Side-chain substitutions in a minibinder against the protease Prp

The target was the ribosomal processing cysteine protease Prp from Bacillota: MIAAEFKQRKGTGIVEFSIKGHSGYSESGSDIVCAAVSSAAYMAANTITDVIGAKPEIDLSDGFLVLKLSLQDALKCSVITEGLKLHVLALSEQYQNFIKVKISEV

The starting design was a helical minibinder of 91 residues: SKEAEKAYRAAVAVIASALAANLANLVRKFPKKDVEKILASFQKALADARKHLKENRGKKEYSPVDELSDEGKIEKNRKVVAALEKVVAEM

Structure prediction before any mutation:
């Protein structure tokens, strides 16, 4: 089971997202789904850092990614962070038993 | 089926390559010490996946689908480890 969380603030956009999942062994088929979600999240993080030039706080290890943005950077990054949210929601619809998505207001 | 297994392995190889490349690029901006910690976490994941496959191969409750999943995990982590080792060596 992959847990995706998007923390958003009205008027600003997404200020934090996280992808947390299994390290080591997991259910059959979940490896591809986990890889797809992680790849999209890393691409979004690369866009934030290299293309936009924002400076997120990133905590990363196997099966764990948390990215936090200042309010100013969250505004700058809204296109890519909203795109990631839409992407993960679309995957969760197709893989309902593998992905849970939580969207919260902060 | 054998065709489904072949398709699954090919898909894992492509996705693992993309994942490893994206992760390697992302961590180039991190301090070397942090990249080494990240590398260690994937080395452990690789070791755990290899151990799980070895310990369960041949058991009745361990299906061909379970084995295929462990092989995919090994392939993914192997590519990530190789990519991160390159990043550390360049630092």
């Amino acid at each position: 089971m992959i847990a995706a969380e998007f923390k958003q603030r009205k008027g600003t956009g997404i200020v934090e997202f996280s992808i947390k999942g299994h390290s080591g062994y997991s259910e059959s088929g979940s490896d591809i789904v986990c890889a797809a979600v992680s790849s999209a999240a890393y691409m979004a993080a690369n866009t934030i850092t290299d293309v936009i030039g924002a400076k997120p706080e990133i905590d990363l290890s196997d099966g764990f990614l948390v990215l936090k943005l200042s309010l100013q950077d969250a505004l700058k990054c809204s296109v890519i962070t909203e795109g990631l949210k839409l992407h993960v929601l679309a995957l969760s619809e197709q893989y309902q038993n593998f992905i849970k998505v939580k969207i919260s207001e902060v | 089926s054998k065709e489904a297994e072949k398709a699954y392995r090919a898909a894992v190889a492509v996705i693992a390559s993309a994942l490893a490349a994206n992760l390697a690029n992302l961590v180039r901006k991190f301090p070397k010490k942090d990249v080494e910690k990240i590398l260690a976490s994937f080395q452990k994941a690789l070791a755990d996946a290899r151990k799980h496959l070895k310990e369960n191969r041949g058991k009745k409750e361990y299906s061909p689908v379970d084995e295929l999943s462990d092989e995919g995990k090994i392939e993914k982590n192997r590519k990530v480890v190789a990519a991160l080792e390159k990043v550390v060596a360049e630092m």

Binder helix 1 lay along a helical stretch of the target, from the nonpolar Ile32 and Ala35 past Ser39 and Tyr42 to Asn46 and Asp50. The following binder loop and helix 2 met target strand residues Ile58 and Leu60 and the neighbouring Asp62. Helix 2 also reached target Tyr25, while helix 3 faced target Ser28 and Asp31.

All structures and binding effects here were computed, with nothing measured experimentally. Each variant made two substitutions in the baseline, meaning the best binder design up to that point.

1. Leucine 26 to proline was paired with phenylalanine 30 to leucine. Leu26 had touched target Ala45 and shared a backbone hydrogen bond with Asn46, while Phe30 had rested on target Ile58. Computed binding fell sharply, and the binder could not be placed reliably. Proline lacks an amide hydrogen and may have distorted helix 1, though its effect was not isolated.

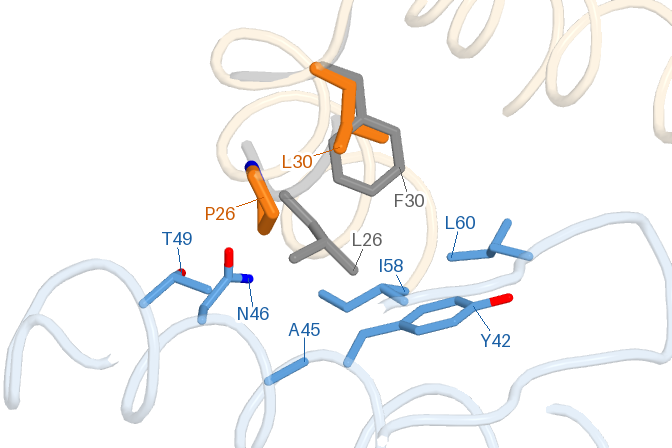
Leucine 26 to proline and phenylalanine 30 to leucine, overlaid on the baseline pose near target Ala45, Asn46 and Ile58, with old side chains gray, new ones orange and target residues blue. Throughout, dashed lines are the polar contacts of just the one model drawn; the text counts only contacts that most of the models share.

2. Isoleucine 15 to tyrosine and isoleucine 38 to leucine changed residues that had met target Ile32 and Ala35, and target Leu60, respectively. The predicted loss was large. No dependable pose emerged, but a tyrosine ring may have been too bulky so close to the target helix.

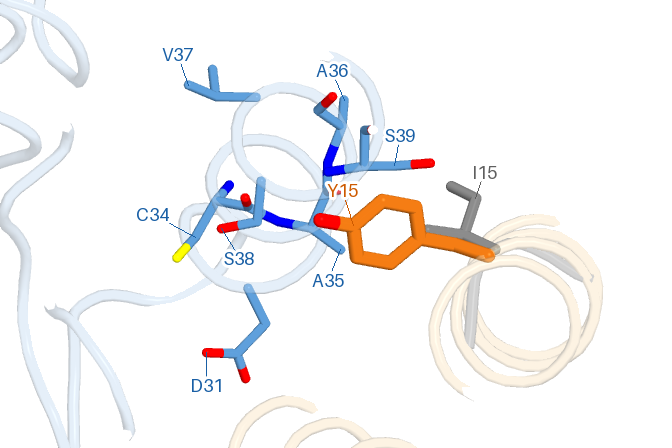
Isoleucine 15 to tyrosine, overlaid on the baseline pose near target Ala35 and Ala36.

3. Serine 41 to asparagine came with glycine 72 to lysine. Ser41 had hydrogen-bonded to the backbone of target Asp62, and Gly72 had grazed target Asp31. This was expected to be a much weaker binder. Its placement was uncertain, although both side chains grew, making crowding a plausible cause.

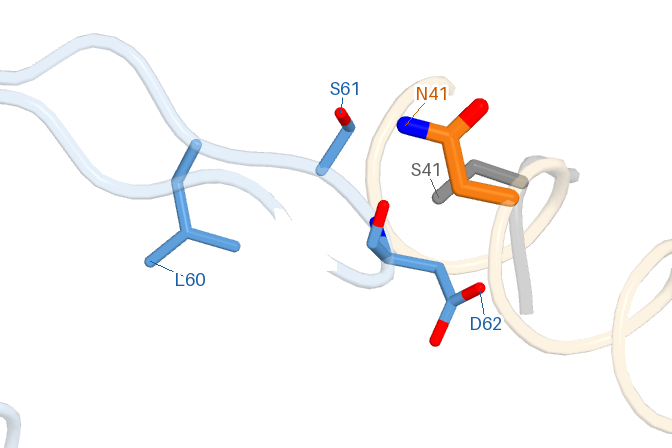
Serine 41 to asparagine, overlaid on the baseline pose near target Ser61 and Asp62.

4. Leucine 26 to tyrosine altered the contact with target Ala45 and Asn46, and histidine 52 to asparagine altered that with target Tyr25. Computed binding went far down, leaving no trustworthy pose. The tyrosine may have overfilled a space suited to leucine.

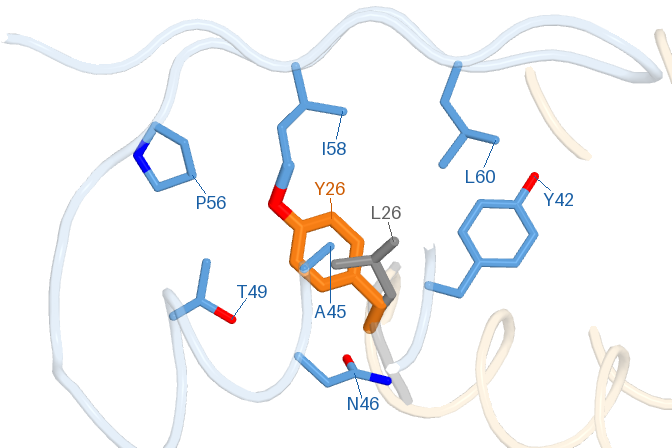
Leucine 26 to tyrosine among target Tyr42, Ala45, Asn46 and Leu60.

5. Leucine 23 to proline accompanied aspartate 66 to histidine. Leu23 had lain against target Tyr42 and Leu60, and Asp66 had hydrogen-bonded to target Ser28. The pair was predicted to diminish binding greatly. The complex was poorly defined, so disruption of helix 1 by proline remained only a likely explanation.

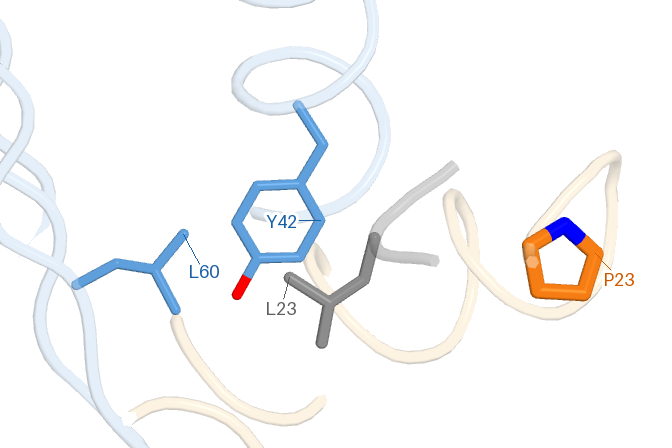
Leucine 23 to proline, overlaid on the baseline pose near target Tyr42 and Leu60.

6. Alanine 45 to arginine was combined with lysine 73 to glutamate. Ala45 had touched target Asp62, while Lys73 had contacted target Asp31 and hydrogen-bonded to the Gly24 backbone. Computed binding went up, and this became the baseline. Arg45 formed a salt bridge with target Asp62 and a backbone hydrogen bond with Tyr25. Glu73 also met target Tyr25 but put negative charge near Asp31, suggesting that the arginine's contacts outweighed some repulsion.

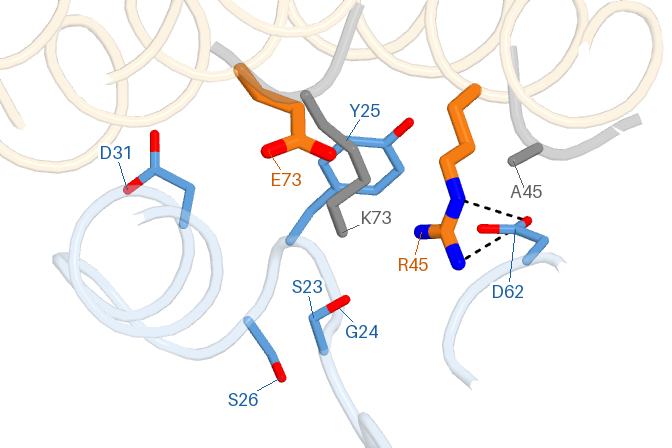
Alanine 45 to arginine and lysine 73 to glutamate near target Tyr25, Asp31 and Asp62.

7. Alanine 18 to threonine and asparagine 25 to serine changed residues that only brushed target Ser39 and Asn46, respectively. The result was a predicted loss. Both new side chains remained marginal contacts, and binder Arg45 lost its packing against target Asp62, but no clear cause emerged.

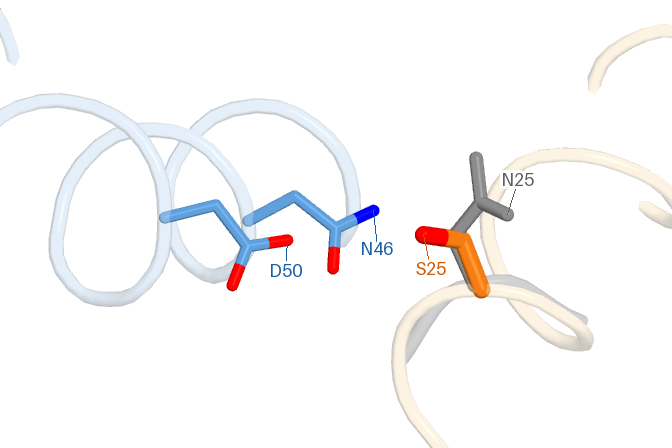
Asparagine 25 to serine beside target Asn46 and Asp50.

8. Leucine 19 to alanine came with leucine 23 to alanine. Both leucines had touched target Tyr42, and Leu19 had also covered target Ala35, Ser38 and Ser39. Computed binding dropped steeply, with no reliable placement. Methyl groups were probably too short to fill the middle of the interface.

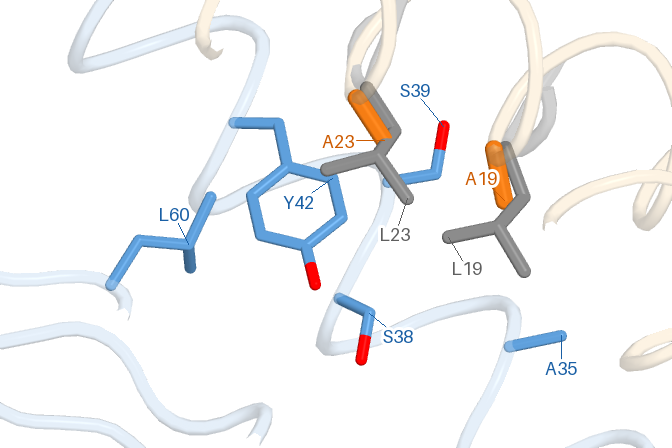
Leucine 19 to alanine and leucine 23 to alanine opposite target Ala35, Ser38, Ser39 and Tyr42.

9. Isoleucine 15 to methionine was paired with phenylalanine 30 to alanine. Ile15 had met target Ile32 and Ala35, and Phe30 had covered target Ile58 and Leu60. A large predicted loss followed, and the pose was unresolved. Removing the ring probably cost nonpolar burial, and flexible methionine may have fitted less snugly.

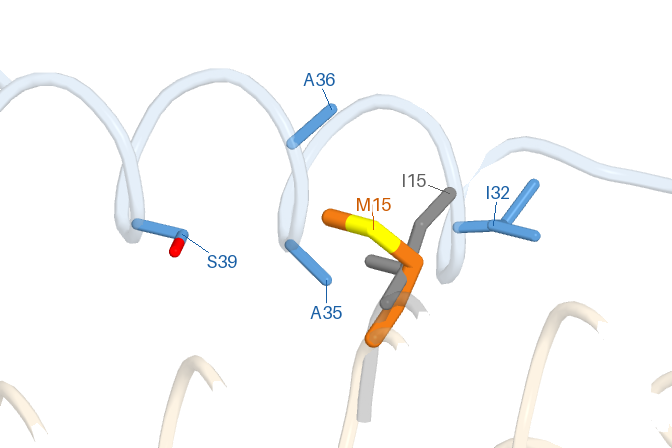
Isoleucine 15 to methionine near target Ile32, Ala35 and Ala36.

10. Tyrosine 8 to asparagine accompanied isoleucine 38 to serine. Tyr8 had hydrogen-bonded to target Asp31, and Ile38 had sat against target Leu60 and Ser61. The variant was expected to bind far more weakly. Neither new residue kept a consistent contact, probably because the shorter polar side chains could not reach.

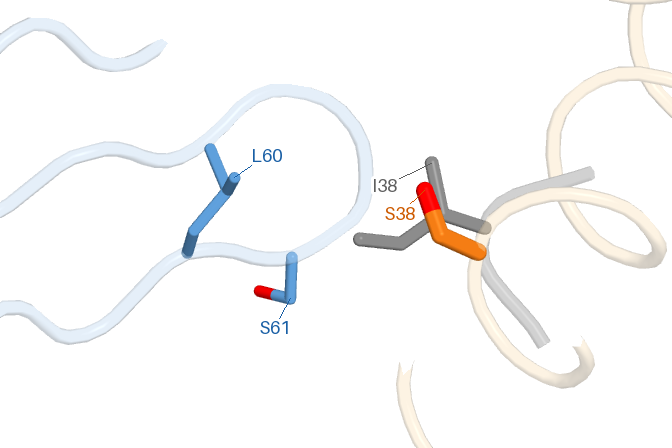
Isoleucine 38 to serine opposite target Leu60 and Ser61.

11. Serine 41 to lysine came with alanine 49 to tryptophan. Ser41 had hydrogen-bonded to target Asp62, and Ala49 had touched target Tyr25. Computed binding went down. Lys41 kept contact without the hydrogen bond, and Trp49 spread across target Ser23, Gly24 and Tyr25. Binder Arg45 lost its salt bridge, so the added surface may not have repaid the disruption around target Asp62.

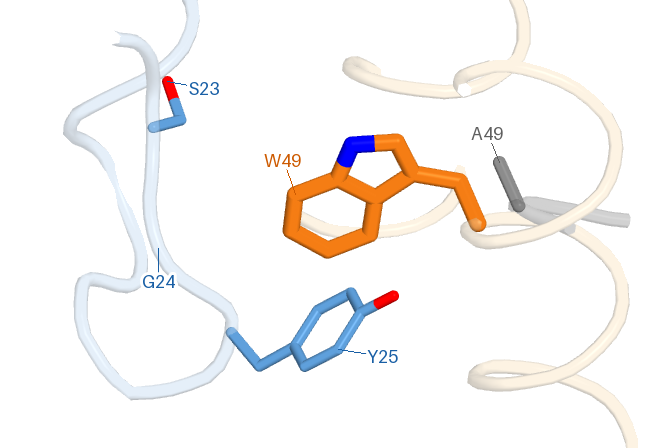
Alanine 49 to tryptophan beside target Ser23, Gly24 and Tyr25.

12. Alanine 49 to leucine changed the same contact with target Tyr25, while serine 69 to lysine replaced a residue skimming target Glu27, Ser28, Gly29 and Asp31. Together they were predicted to diminish binding. Local contacts persisted, but binder Asn22 lost target Met43, and binder Lys29 lost target Asn46 and Thr49. The extra bulk may have shifted how helix 1 sat.

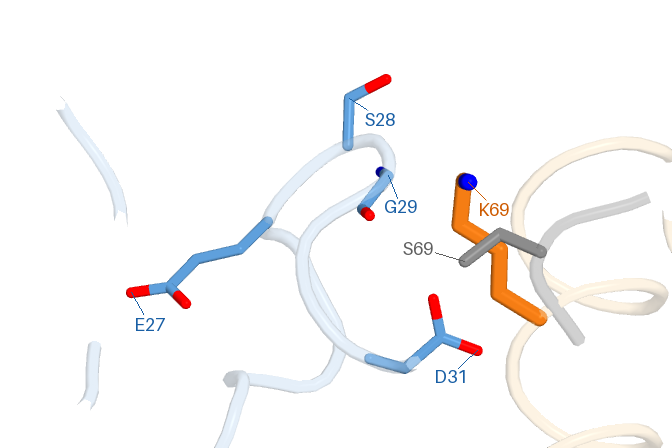
Serine 69 to lysine near target Glu27, Ser28, Gly29 and Asp31.

13. Phenylalanine 30 to leucine joined arginine 45 to glutamate. Phe30 had covered target Ile58 and Leu60, and Arg45 had paired with target Asp62. This gave a predicted loss. Leu30 made no lasting contact, and Glu45 hydrogen-bonded to the target Gly24 backbone but sat near Asp62. Lost packing and charge repulsion probably both contributed.

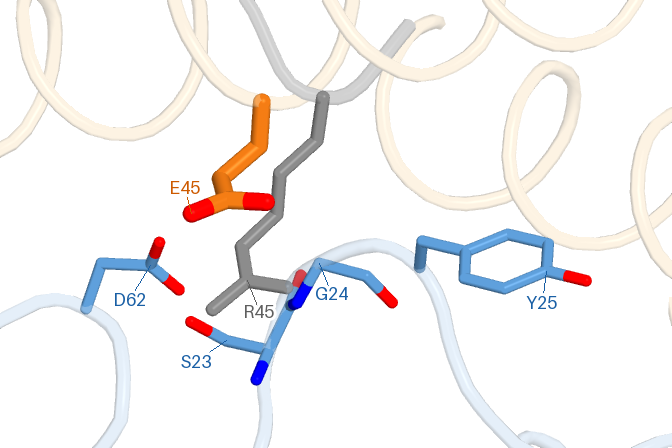
Arginine 45 to glutamate near target Gly24, Tyr25 and Asp62.

14. Valine 65 to glutamate was paired with glutamate 73 to leucine. Val65 had grazed target Ser28, and Glu73 had touched target Tyr25 close to Asp31. Computed binding rose, and both substitutions were carried forward. Glu65 stayed peripheral, while Leu73 lay against target Tyr25 and Asp31. That aspartate gained a salt bridge with binder Lys76 and lost its hydrogen bond with binder Tyr8. Relief of charge repulsion was a plausible reason.

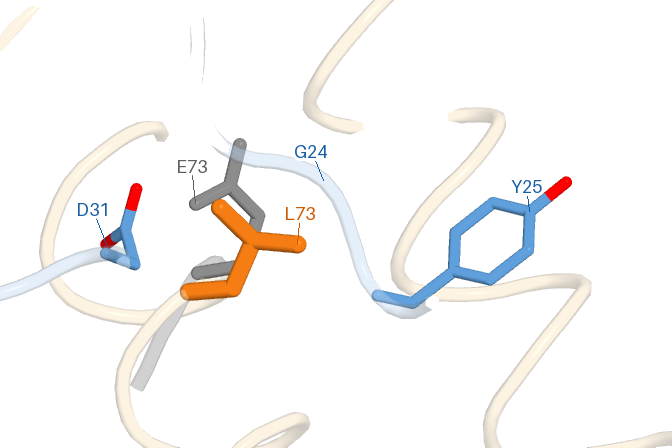
Glutamate 73 to leucine beside target Tyr25 and Asp31.

15. Phenylalanine 42 to arginine came with leucine 73 to lysine. Binder Phe42 had touched target Asp62, and Leu73 had met target Tyr25 and Asp31. The pair was predicted to boost binding and became the baseline. Arg42 formed a salt bridge with target Asp62, while Lys73, the starting residue restored, rested against target Asp31. Positive side chains probably suited both acidic patches, though neither change was tested alone.

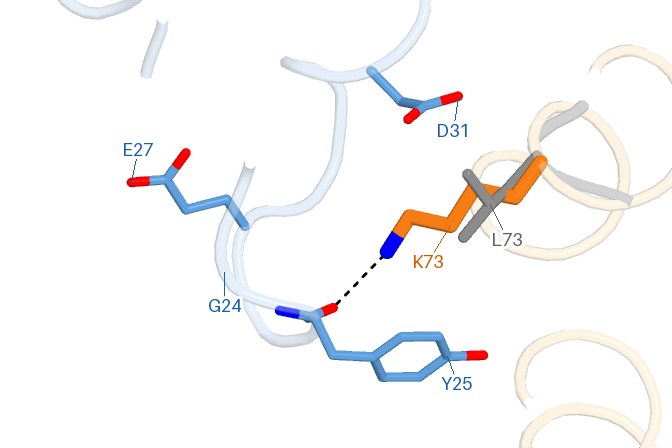
Leucine 73 to lysine near target Tyr25, Glu27 and Asp31.

16. Leucine 23 to methionine accompanied leucine 26 to valine. Both leucines had touched target Tyr42, and Leu26 had also reached target Ala45, Asn46 and Leu60. Computed binding fell a long way. Both replacements still met target Tyr42, but Val26 no longer reached target Ala45 or Leu60, and binder Ile15 and Lys29 lost contacts too. Valine, shorter and less suited to helices, may have underfilled the site.

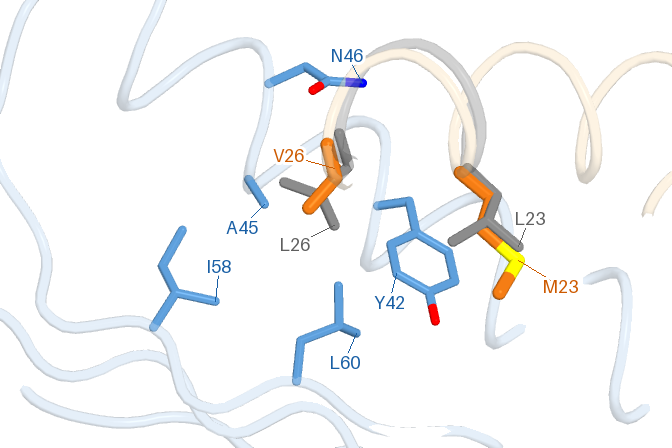
Leucine 23 to methionine and leucine 26 to valine near target Tyr42, Ala45 and Leu60.

17. Histidine 52 to tyrosine and aspartate 70 to threonine replaced a packing partner and a hydrogen-bond partner of target Tyr25. Predicted binding was essentially unchanged, so the baseline stayed. Neither new residue held a steady contact, suggesting that these interactions contributed little.

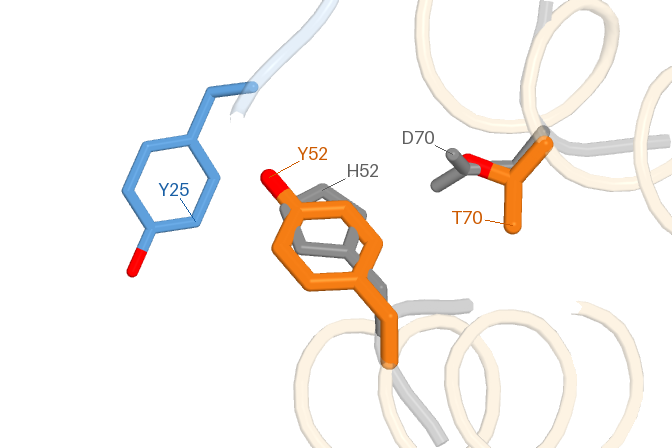
Histidine 52 to tyrosine and aspartate 70 to threonine around target Tyr25.

18. Asparagine 25 to phenylalanine was combined with arginine 42 to lysine. Binder Asn25 had brushed target Asn46, and Arg42 had paired with target Asp62. Computed binding held about level, and the baseline was retained. Lys42 preserved the salt bridge, so either positive residue seemed workable. Phe25 lay against target Asn46 and Asp50, perhaps offsetting hydrogen bonds lost at binder Leu26 and Ser41.

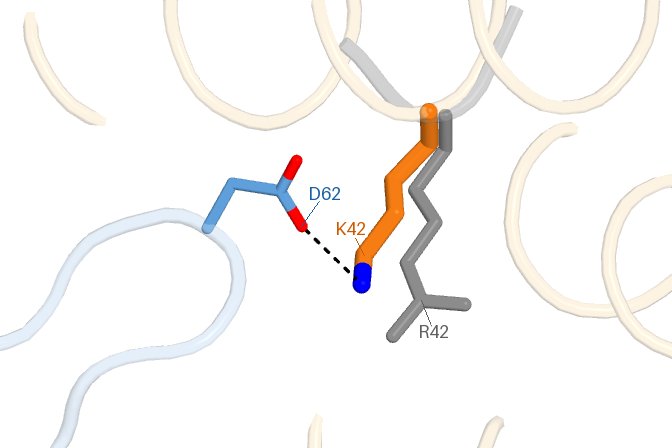
Arginine 42 to lysine beside target Asp62.

19. Valine 12 to tyrosine came with phenylalanine 30 to threonine. Val12 had touched target Ile32, and Phe30 had covered target Ile58 and Leu60. This was expected to be a weaker binder. Tyr12 kept its contact and added a hydrogen bond to target Asp31, but Thr30 scarcely reached target Leu60. Uncovering the strand probably outweighed the new bond.

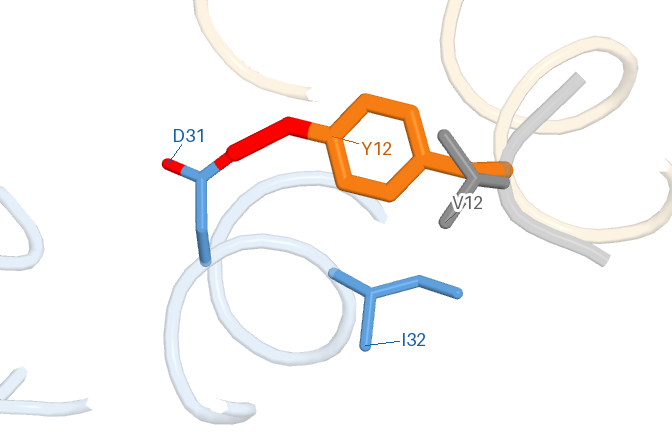
Valine 12 to tyrosine near target Asp31 and Ile32.

The best design overall was variant 15: SKEAEKAYRAAVAVIASALAANLANLVRKFPKKDVEKILASRQKRLADARKHLKENRGKKEYSPEDELSDEGKIEKNRKVVAALEKVVAEM

It was predicted to bind far more strongly than the start and differed from it by phenylalanine 42 to arginine, alanine 45 to arginine and valine 65 to glutamate.

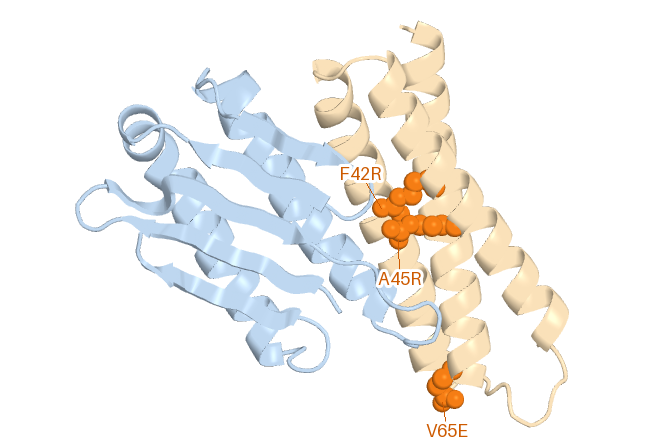
The final complex, with the target pale blue, the binder pale orange and binder Arg42, Arg45 and Glu65 as orange spheres.

For this target, the predictions favored a closely fitted nonpolar face: binder Ile15, Leu19, Leu23 and Leu26 along the target helix, with Phe30 and Ile38 over the strand. Every variant that altered one of these lost computed binding, although paired substitutions left individual contributions uncertain. Alongside them, the best design kept binder Asn22 hydrogen-bonded to target Ser39 and binder Lys29 paired with target Asp50.

Around that face, the predictions favored positive charge toward the target's aspartates: arginine at binder position 45 and arginine or lysine at 42 facing Asp62, and lysines at binder positions 73 and 76 facing Asp31. Small residues appeared preferable at binder positions 41 and 49, while 52 and 70 tolerated change. The predictions argued against proline in helix 1, shrinking or enlarging the nonpolar contacts, and placing acidic side chains beside target Asp31 or Asp62.